A pocket lined with aromatic and aliphatic side chains, but bordered by charged residues and exposed backbone, poses a double chemical problem: a binder must cover the nonpolar surface without stranding polar groups. The target here was a peptidyl-prolyl cis-trans isomerase with such a site, and the binder was a nanobody. All structures and effects came from computation on the interface, not from experiment.

Target sequence: MSNELEIIDLKVGEGKEAVKGALITTHYTGWLEDGTKFDSSIDRGNYFECVIGTGRVIKGWDQGIMGMKVGGKRKLIVPAHLAYGERKMGKIIPANSNLIFEIELFDVKTRD

Starting nanobody: EVQLVESGGGLVQAGGSLRLSCVASGIDLNLYDMAWYRQPPGNERDWVATIFLQATYYADSVKGRFTVSRDNAKNTLYLQMNSLEPEDTATYYCWDVVKDIWGQGTLVTVSS

This is the structural model for those sequences.
Amino acid sequence: MSNELEIIDLKVGEGKEAVKGALITTHYTGWLEDGTKFDSSIDRGNYFECVIGTGRVIKGWDQGIMGMKVGGKRKLIVPAHLAYGERKMGKIIPANSNLIFEIELFDVKTRD
Amino acid sequence: EVQLVESGGGLVQAGGSLRLSCVASGIDLNLYDMAWYRQPPGNERDWVATIFLQATYYADSVKGRFTVSRDNAKNTLYLQMNSLEPEDTATYYCWDVVKDIWGQGTLVTVSS
């Protein structure tokens, strides 16, 4: 029994590709399945930078952003087991929450 | 493996301030999804604050008094606690939400 990550390219980018271990620069918005917005880097006006593909963010991000190109935008529908599972994030994200993200990729930096 | 070590606890008078640190060691860490919990004597662990990607969230009881932050260069999560009250007396734990790893805790005692 598996709920699979759903990846929807809203816009396909033409720039550098996100690969395992890359430092990426994004804007994102996240919602609960019922449509409640729980977070948005856009609302704060700051980019979010992270290393992708190495287990530092939820599995849905590590899997769903991989292969994305700069200039692109993706919608990710993340089942709970690829997010926080049964873990509750205070009062923000209930246990067993499926999450929806829209993620826009602005930069990719690799070690090369 | 990842290990988390809290420090900075101690005895402080009501109205005082403390800064707790949570230092992560082990495999290359980024502190994107981390939380602070506290366990008052004889009680369950209570949620205090979460840093989620770039967003910070707080329990109502600490909002406006506590600030969570991180320094990725030092692999350190901080909890700045101001205007401390006797009700803040607890062992404080940091939690790596993604890896489901807890620190050993640091005791904070607030005297009246």
């Amino acid at each position: 029994m598996s709920n699979e990550l759903e990846i929807i390219d809203l816009k396909v980018g033409e720039g550098k590709e996100a690969v395992k271990g890359a430092l990426i620069t994004t804007h994102y918005t996240g919602w609960l399945e019922d449509g409640t917005k729980f977070d948005s880097s856009i609302d704060r006006g700051n980019y979010f930078e992270c290393v992708i593909g190495t287990g530092r963010v939820i599995k849905g991000w590590d899997q769903g952003i991989m292969g994305m190109k700069v200039g692109g935008k993706r919608k990710l529908i993340v089942p709970a087991h690829l997010a926080y599972g049964e873990r509750k994030m205070g009062k923000i994200i209930p246990a067993n929450s499926n999450l929806i993200f829209e993620i826009e990729l602005f930069d990719v930096k690799t070690r090369d | 493996e990842v290990q988390l070590v809290e420090s900075g606890g101690g005895l402080v008078q009501a109205g005082g301030s403390l800064r707790l640190s949570c230092v992560a060691s082990g495999i290359d860490l980024n502190l994107y999804d981390m939380a602070w919990y506290r366990q008052p004597p004889g009680n369950e662990r209570d949620w205090v604050a979460t840093i989620f990607l770039q967003a910070t969230y707080y329990a109502d009881s600490v909002k406006g008094r506590f600030t969570v932050s991180r320094d990725n260069a030092k692999n350190t999560l901080y909890l700045q606690m101001n205007s401390l009250e006797p009700e803040d007396t607890a062992t404080y734990y940091c939690w790596d939400v993604v890896k489901d790893i807890w620190g050993q805790g640091t005791l904070v005692t607030v005297s009246s």

Residues are numbered sequentially along each chain, without an antibody numbering scheme. Swaps always refer to the binder, and each step was compared with the best design so far, the incumbent.

Introducing T to L at position 50 and Q to G at position 54, both in CDR2, raised the predicted affinity. The threonine had only grazed target M89 and I92, whereas leucine rested against M89. Glycine gave up the glutamine's contacts with target F48 and the Y47 backbone, but hydrogen-bonded through its own backbone to target Y28 and R44. Either change could have supplied the gain, and both were carried forward.

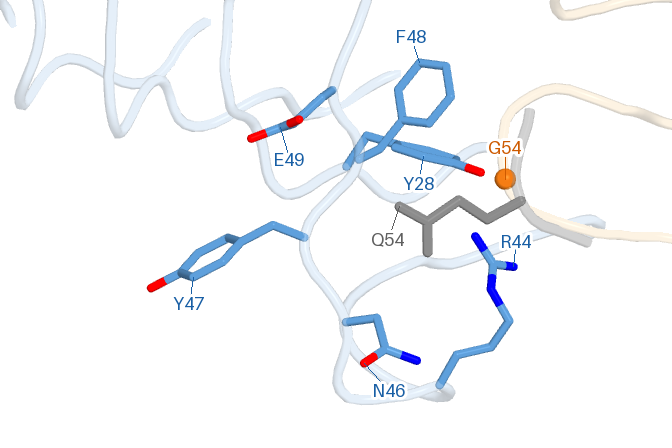
Q to G at position 54 near target Y28, R44 and F48, with the old side chain gray, the new one orange and target residues blue. Dashes in these pictures mark polar contacts in a single prediction; only those that persist from model to model count as bonds in the text.

With L to E at position 31 (CDR1) and A to E at position 55 (CDR2), predicted binding weakened sharply, and no reliable pose emerged. The leucine had brushed target R56 and the alanine had lain against target R44. A carboxylate near target D39 may have been unfavorable, but the swaps could not be separated, and both were discarded.

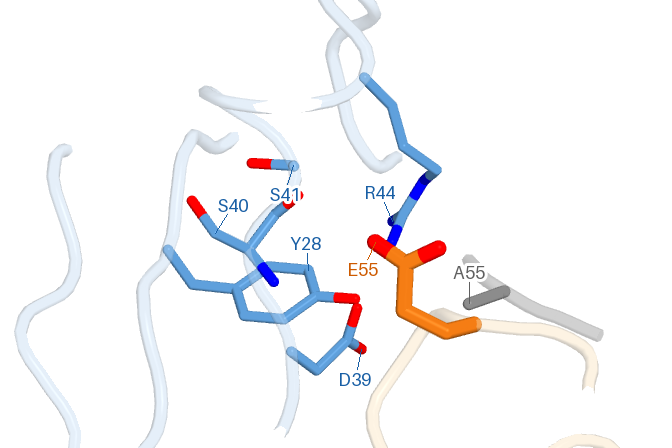
A to E at position 55, laid onto the earlier design's pose, near target D39 and R44.

The modelled interface after L to F at position 53 was plausibly more stable. The ring kept the leucine's contacts with target Y28, F48 and W61 and also reached F101. Deeper filling of this aromatic pocket may have helped in this background, although binder Y57 lost a hydrogen bond to the target F38 backbone. The variant became the incumbent.

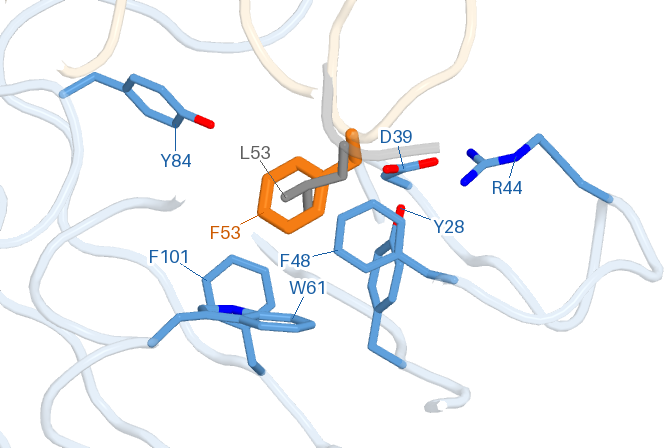
L to F at position 53 among target Y28, F48, W61 and F101.

Introducing F to K at position 52 greatly lowered the predicted affinity and left no trustworthy pose. The phenylalanine had lain against target F38, D39, Y84, M89, I92 and I93, a mostly nonpolar patch where a charged amine was probably costly to bury. The swap was dropped.

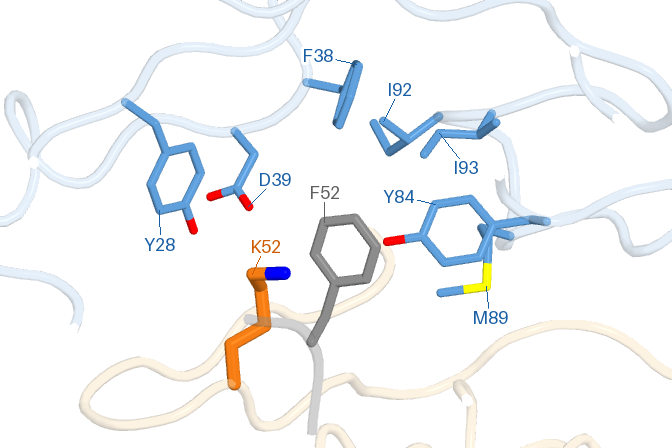
F to K at position 52 near target F38, Y84, M89 and I92.

With F to L at position 52 and V to I at position 98 (CDR3), predicted binding improved. Leucine retained only target Y84, M89 and I92, while isoleucine kept target V57 and traded R56 for I58. Binder F53 now reached target I58 too, suggesting a closer fit in the pocket. Both swaps were retained, although neither could be credited alone.

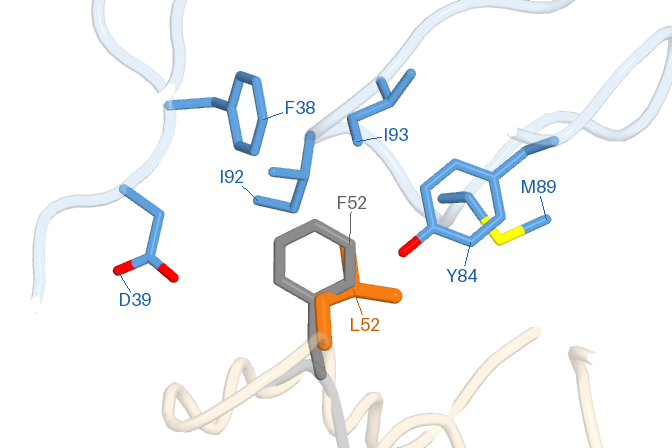
F to L at position 52 beside target Y84, M89 and I92.

After F to Y at position 53, the modelled interface was plausibly less stable. Tyrosine gained target V57 but lost I58 and F101, and its hydroxyl found no hydrogen-bonding partner on the target. An unpaired polar group on a rigid, buried ring was a likely penalty, and the incumbent stood.

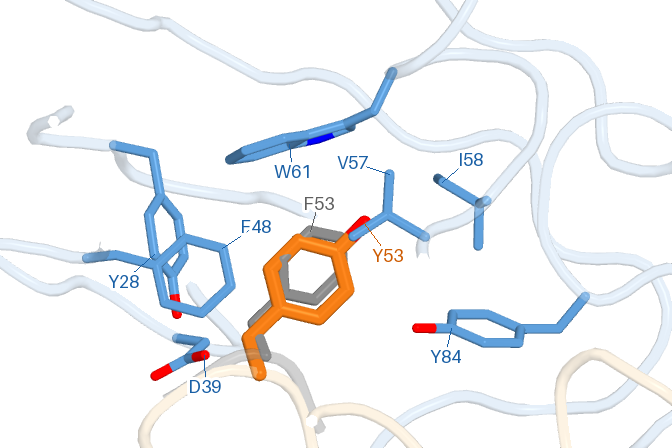
F to Y at position 53 among target Y28, F48, V57 and W61.

Introducing D to E at position 28 (CDR1) left the predicted affinity about the same. The longer acid formed a salt bridge with target R56, which the incumbent's aspartate scarcely reached. Such pairs at an interface's edge often repay little more than the cost of shedding water. The swap was not adopted.

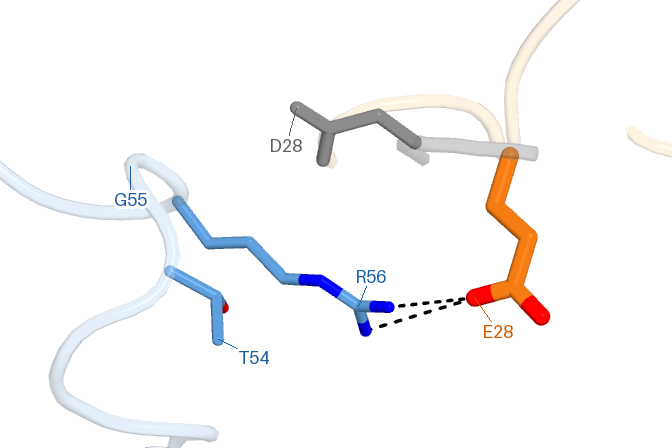
D to E at position 28 beside target R56.

With L to S at position 31, predicted binding improved. The leucine had held no persistent contact, and serine merely skimmed target G55 and R56. Elsewhere, binder Y32 gained a backbone-to-backbone hydrogen bond with target R56, and binder D100 a salt bridge with target R87, while binder D60 lost one with target K91. The smaller residue perhaps let CDR1 settle against the target, and this variant took over as incumbent.

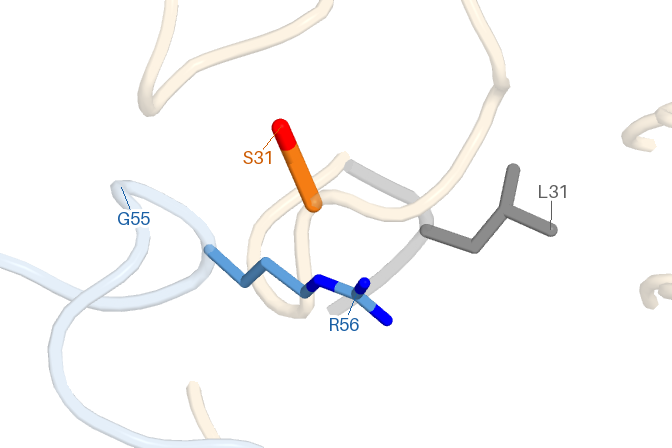
L to S at position 31 near target G55 and R56, with the old binder laid onto the new pose.

The modelled interface after F to R at position 53 was plausibly as stable as before. Arginine still lay against target Y28, F48 and W61, and replaced packing on I58 and F101 with hydrogen bonds to Y28 and Y84 and a salt bridge to D39. Unlike tyrosine, it found partners for its polar end, which may explain the tolerance. The incumbent kept its phenylalanine.

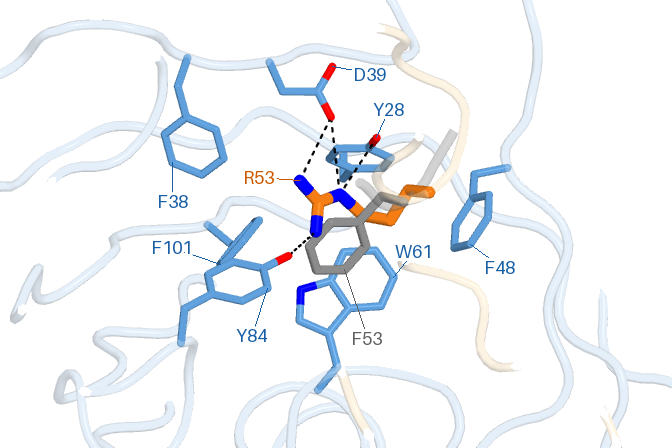
F to R at position 53 among target Y28, D39, W61 and Y84.

Introducing Y to F at position 32 (CDR1) and W to Y at position 95 (CDR3) lowered the predicted affinity. Phenylalanine preserved the ring's packing but could not hydrogen-bond to the target V51 backbone. The new tyrosine hydrogen-bonded to target R87, but gave up the tryptophan's packing on R87 and M89. Either loss might have been responsible, and neither swap was kept.

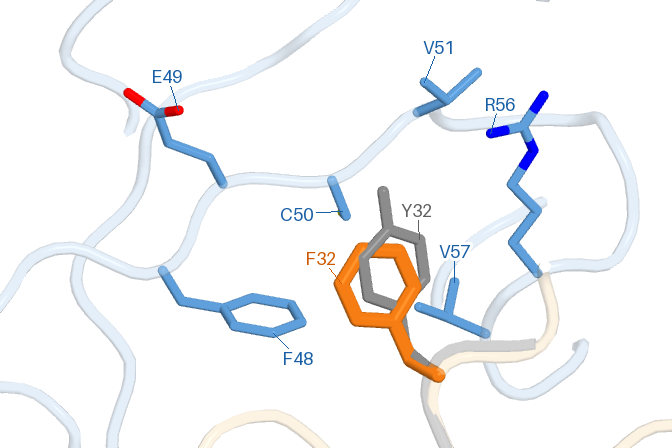
Y to F at position 32 near target F48, C50, V51 and R56.

With F to L at position 53, predicted binding held steady, and the incumbent remained. Leucine touched target Y28, F48, W61 and F101, exchanging only I58 for V57. The ring's earlier advantage thus appeared to depend on its surroundings, which had since changed at binder positions 31, 52 and 98.

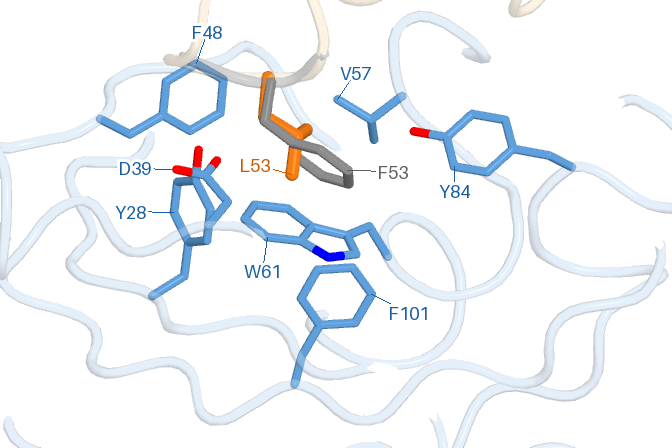
F to L at position 53 among target Y28, F48, W61 and F101.

After I to W at position 98, the modelled interface was plausibly less stable. Tryptophan kept target R56, V57 and I58 and added Y84, but binder V97 lost its own contact with Y84, and framework Y37 lost a hydrogen bond to the target K88 backbone. The bulky indole may have displaced its neighbors, and it was set aside.

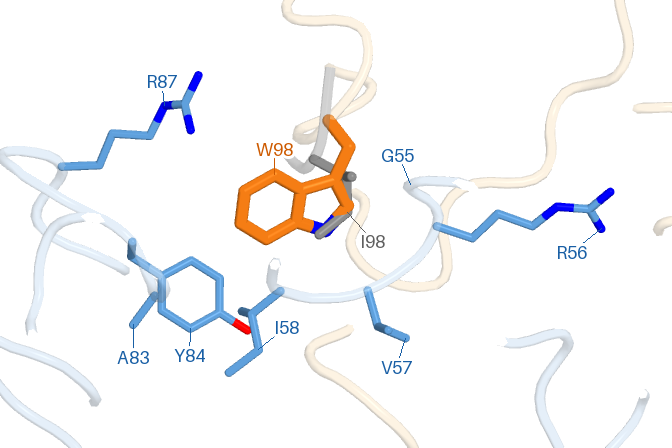
I to W at position 98 near target V57, I58 and Y84.

Introducing A to S at position 55 kept the predicted affinity roughly level. Serine hydrogen-bonded to target D39 and R44, which alanine had hardly touched. These bonds presumably just replaced bonds to water, and the swap was not taken up.

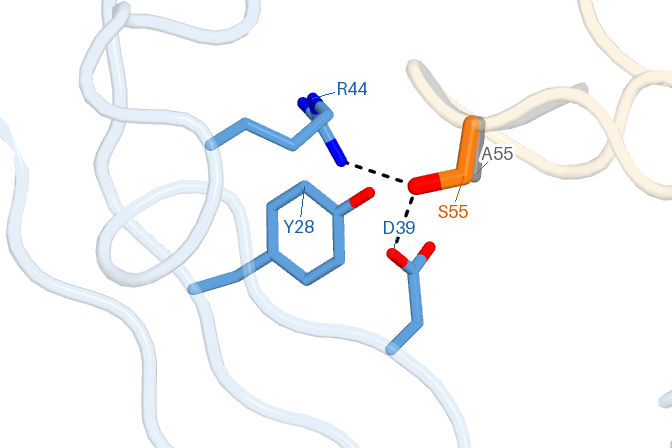
A to S at position 55 beside target Y28, D39 and R44.

With I to L at position 98, predicted binding weakened. Both isomers touched target R56, V57 and I58, so the contacts did not explain the difference. Isoleucine's branching close to the backbone may have suited the space or the loop better, and it stayed.

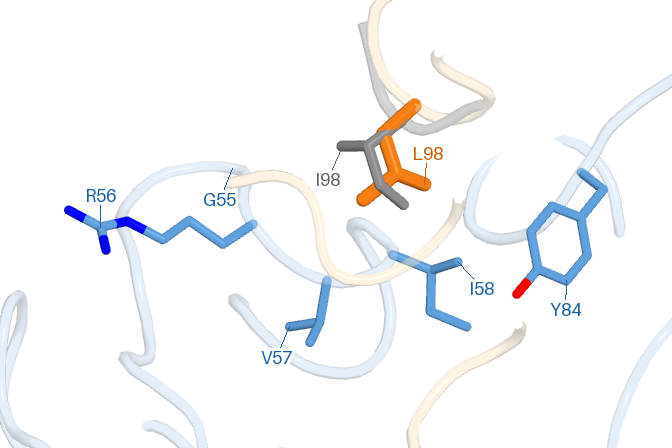
I to L at position 98 near target R56, V57 and I58.

The modelled interface after N to S at position 30 (CDR1) and F to L at position 53 was plausibly as stable as before. A backbone hydrogen bond to target R56 replaced the asparagine's packing there, and neighboring binder residues added contacts with R56. Leucine gained target V57 but lost I58 and F101. With no net benefit, the incumbent was unchanged.

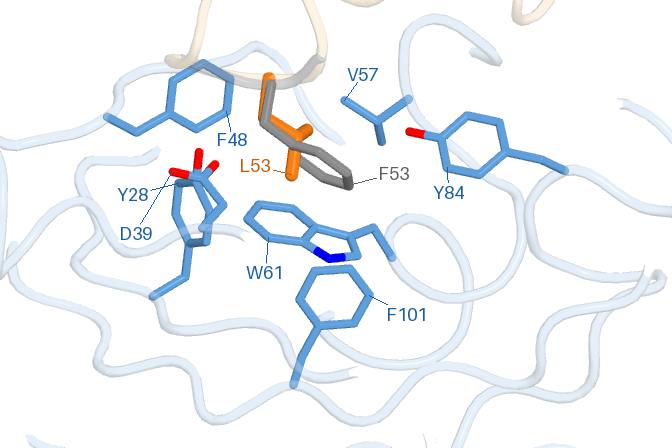
F to L at position 53 near target Y28, F48, V57 and W61.

Introducing S to F at position 31 and F to L at position 53 lowered the predicted affinity. Leucine sat in the pocket as it had when tried alone, whereas F31 found no lasting contact, and the backbone bond between binder Y32 and target R56 disappeared. Because the leucine alone had been neutral, bulk at position 31 was the likelier cause. Both swaps were discarded.

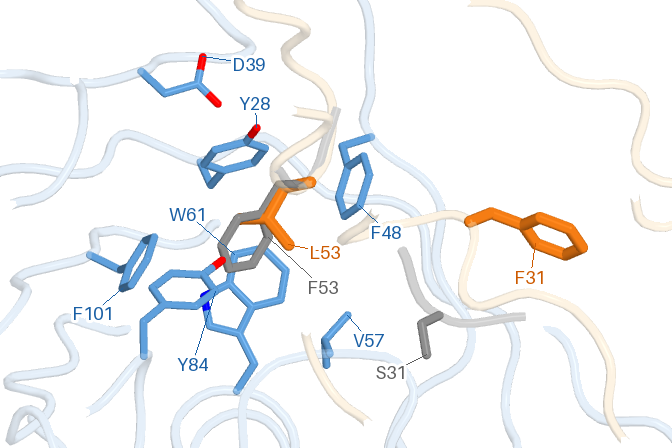
F to L at position 53 and S to F at position 31, with target Y28, F48, W61 and F101 drawn.

With Y to F at position 32 and L to F at position 52, predicted binding weakened greatly. F32 again lacked the bond to the target V51 backbone. F52 regained target F38, D39 and I93, but binder F53 lost target I58, and binder G54 lost its bond to target Y28. The larger ring may have shifted CDR2, although its share of the loss could not be isolated. Neither swap was retained.

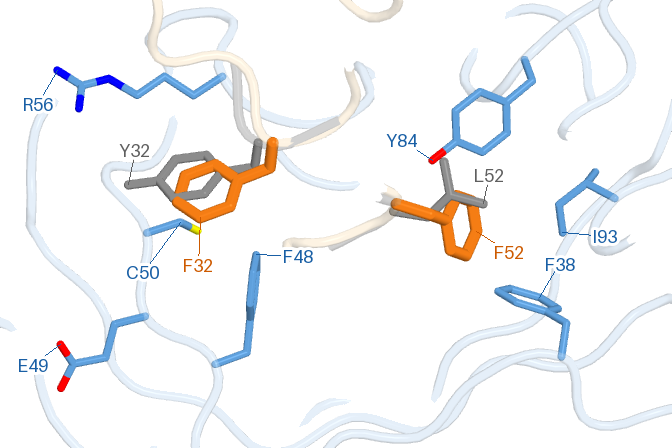
Y to F at position 32 and L to F at position 52, near target F38, F48, C50 and Y84.

The best design overall was therefore the incumbent established by L to S at position 31. It carried S31, L50, L52, F53, G54 and I98, had a confidently modelled interface, and was predicted to bind far better than the starting nanobody.

Final nanobody: EVQLVESGGGLVQAGGSLRLSCVASGIDLNSYDMAWYRQPPGNERDWVALILFGATYYADSVKGRFTVSRDNAKNTLYLQMNSLEPEDTATYYCWDVIKDIWGQGTLVTVSS

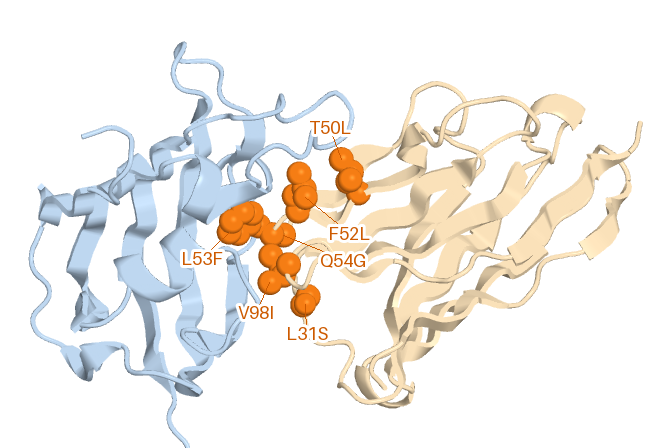
The whole final complex, with the target pale blue, the binder pale orange and side chains that differ from the start as orange spheres.

For this target, the predictions favored a nonpolar core bordered by hydrogen bonds to the backbone. Binder position 53 filled the pocket of target Y28, F48 and W61, which accepted phenylalanine, leucine or an arginine with polar partners, but disfavored tyrosine. Position 52 suited leucine against target Y84, M89 and I92, and position 98 preferred isoleucine to leucine or tryptophan against target V57 and I58. L50 and G54 were favored as a pair, and a small residue at position 31 accompanied backbone pairing with target R56. Y32 and W95 appeared worth preserving, although neither was changed alone. Extra polar contacts from positions 28 and 55 brought no clear predicted gain. The changes most to be avoided were lysine at 52, glutamates together at 31 and 55, and phenylalanines together at 32 and 52.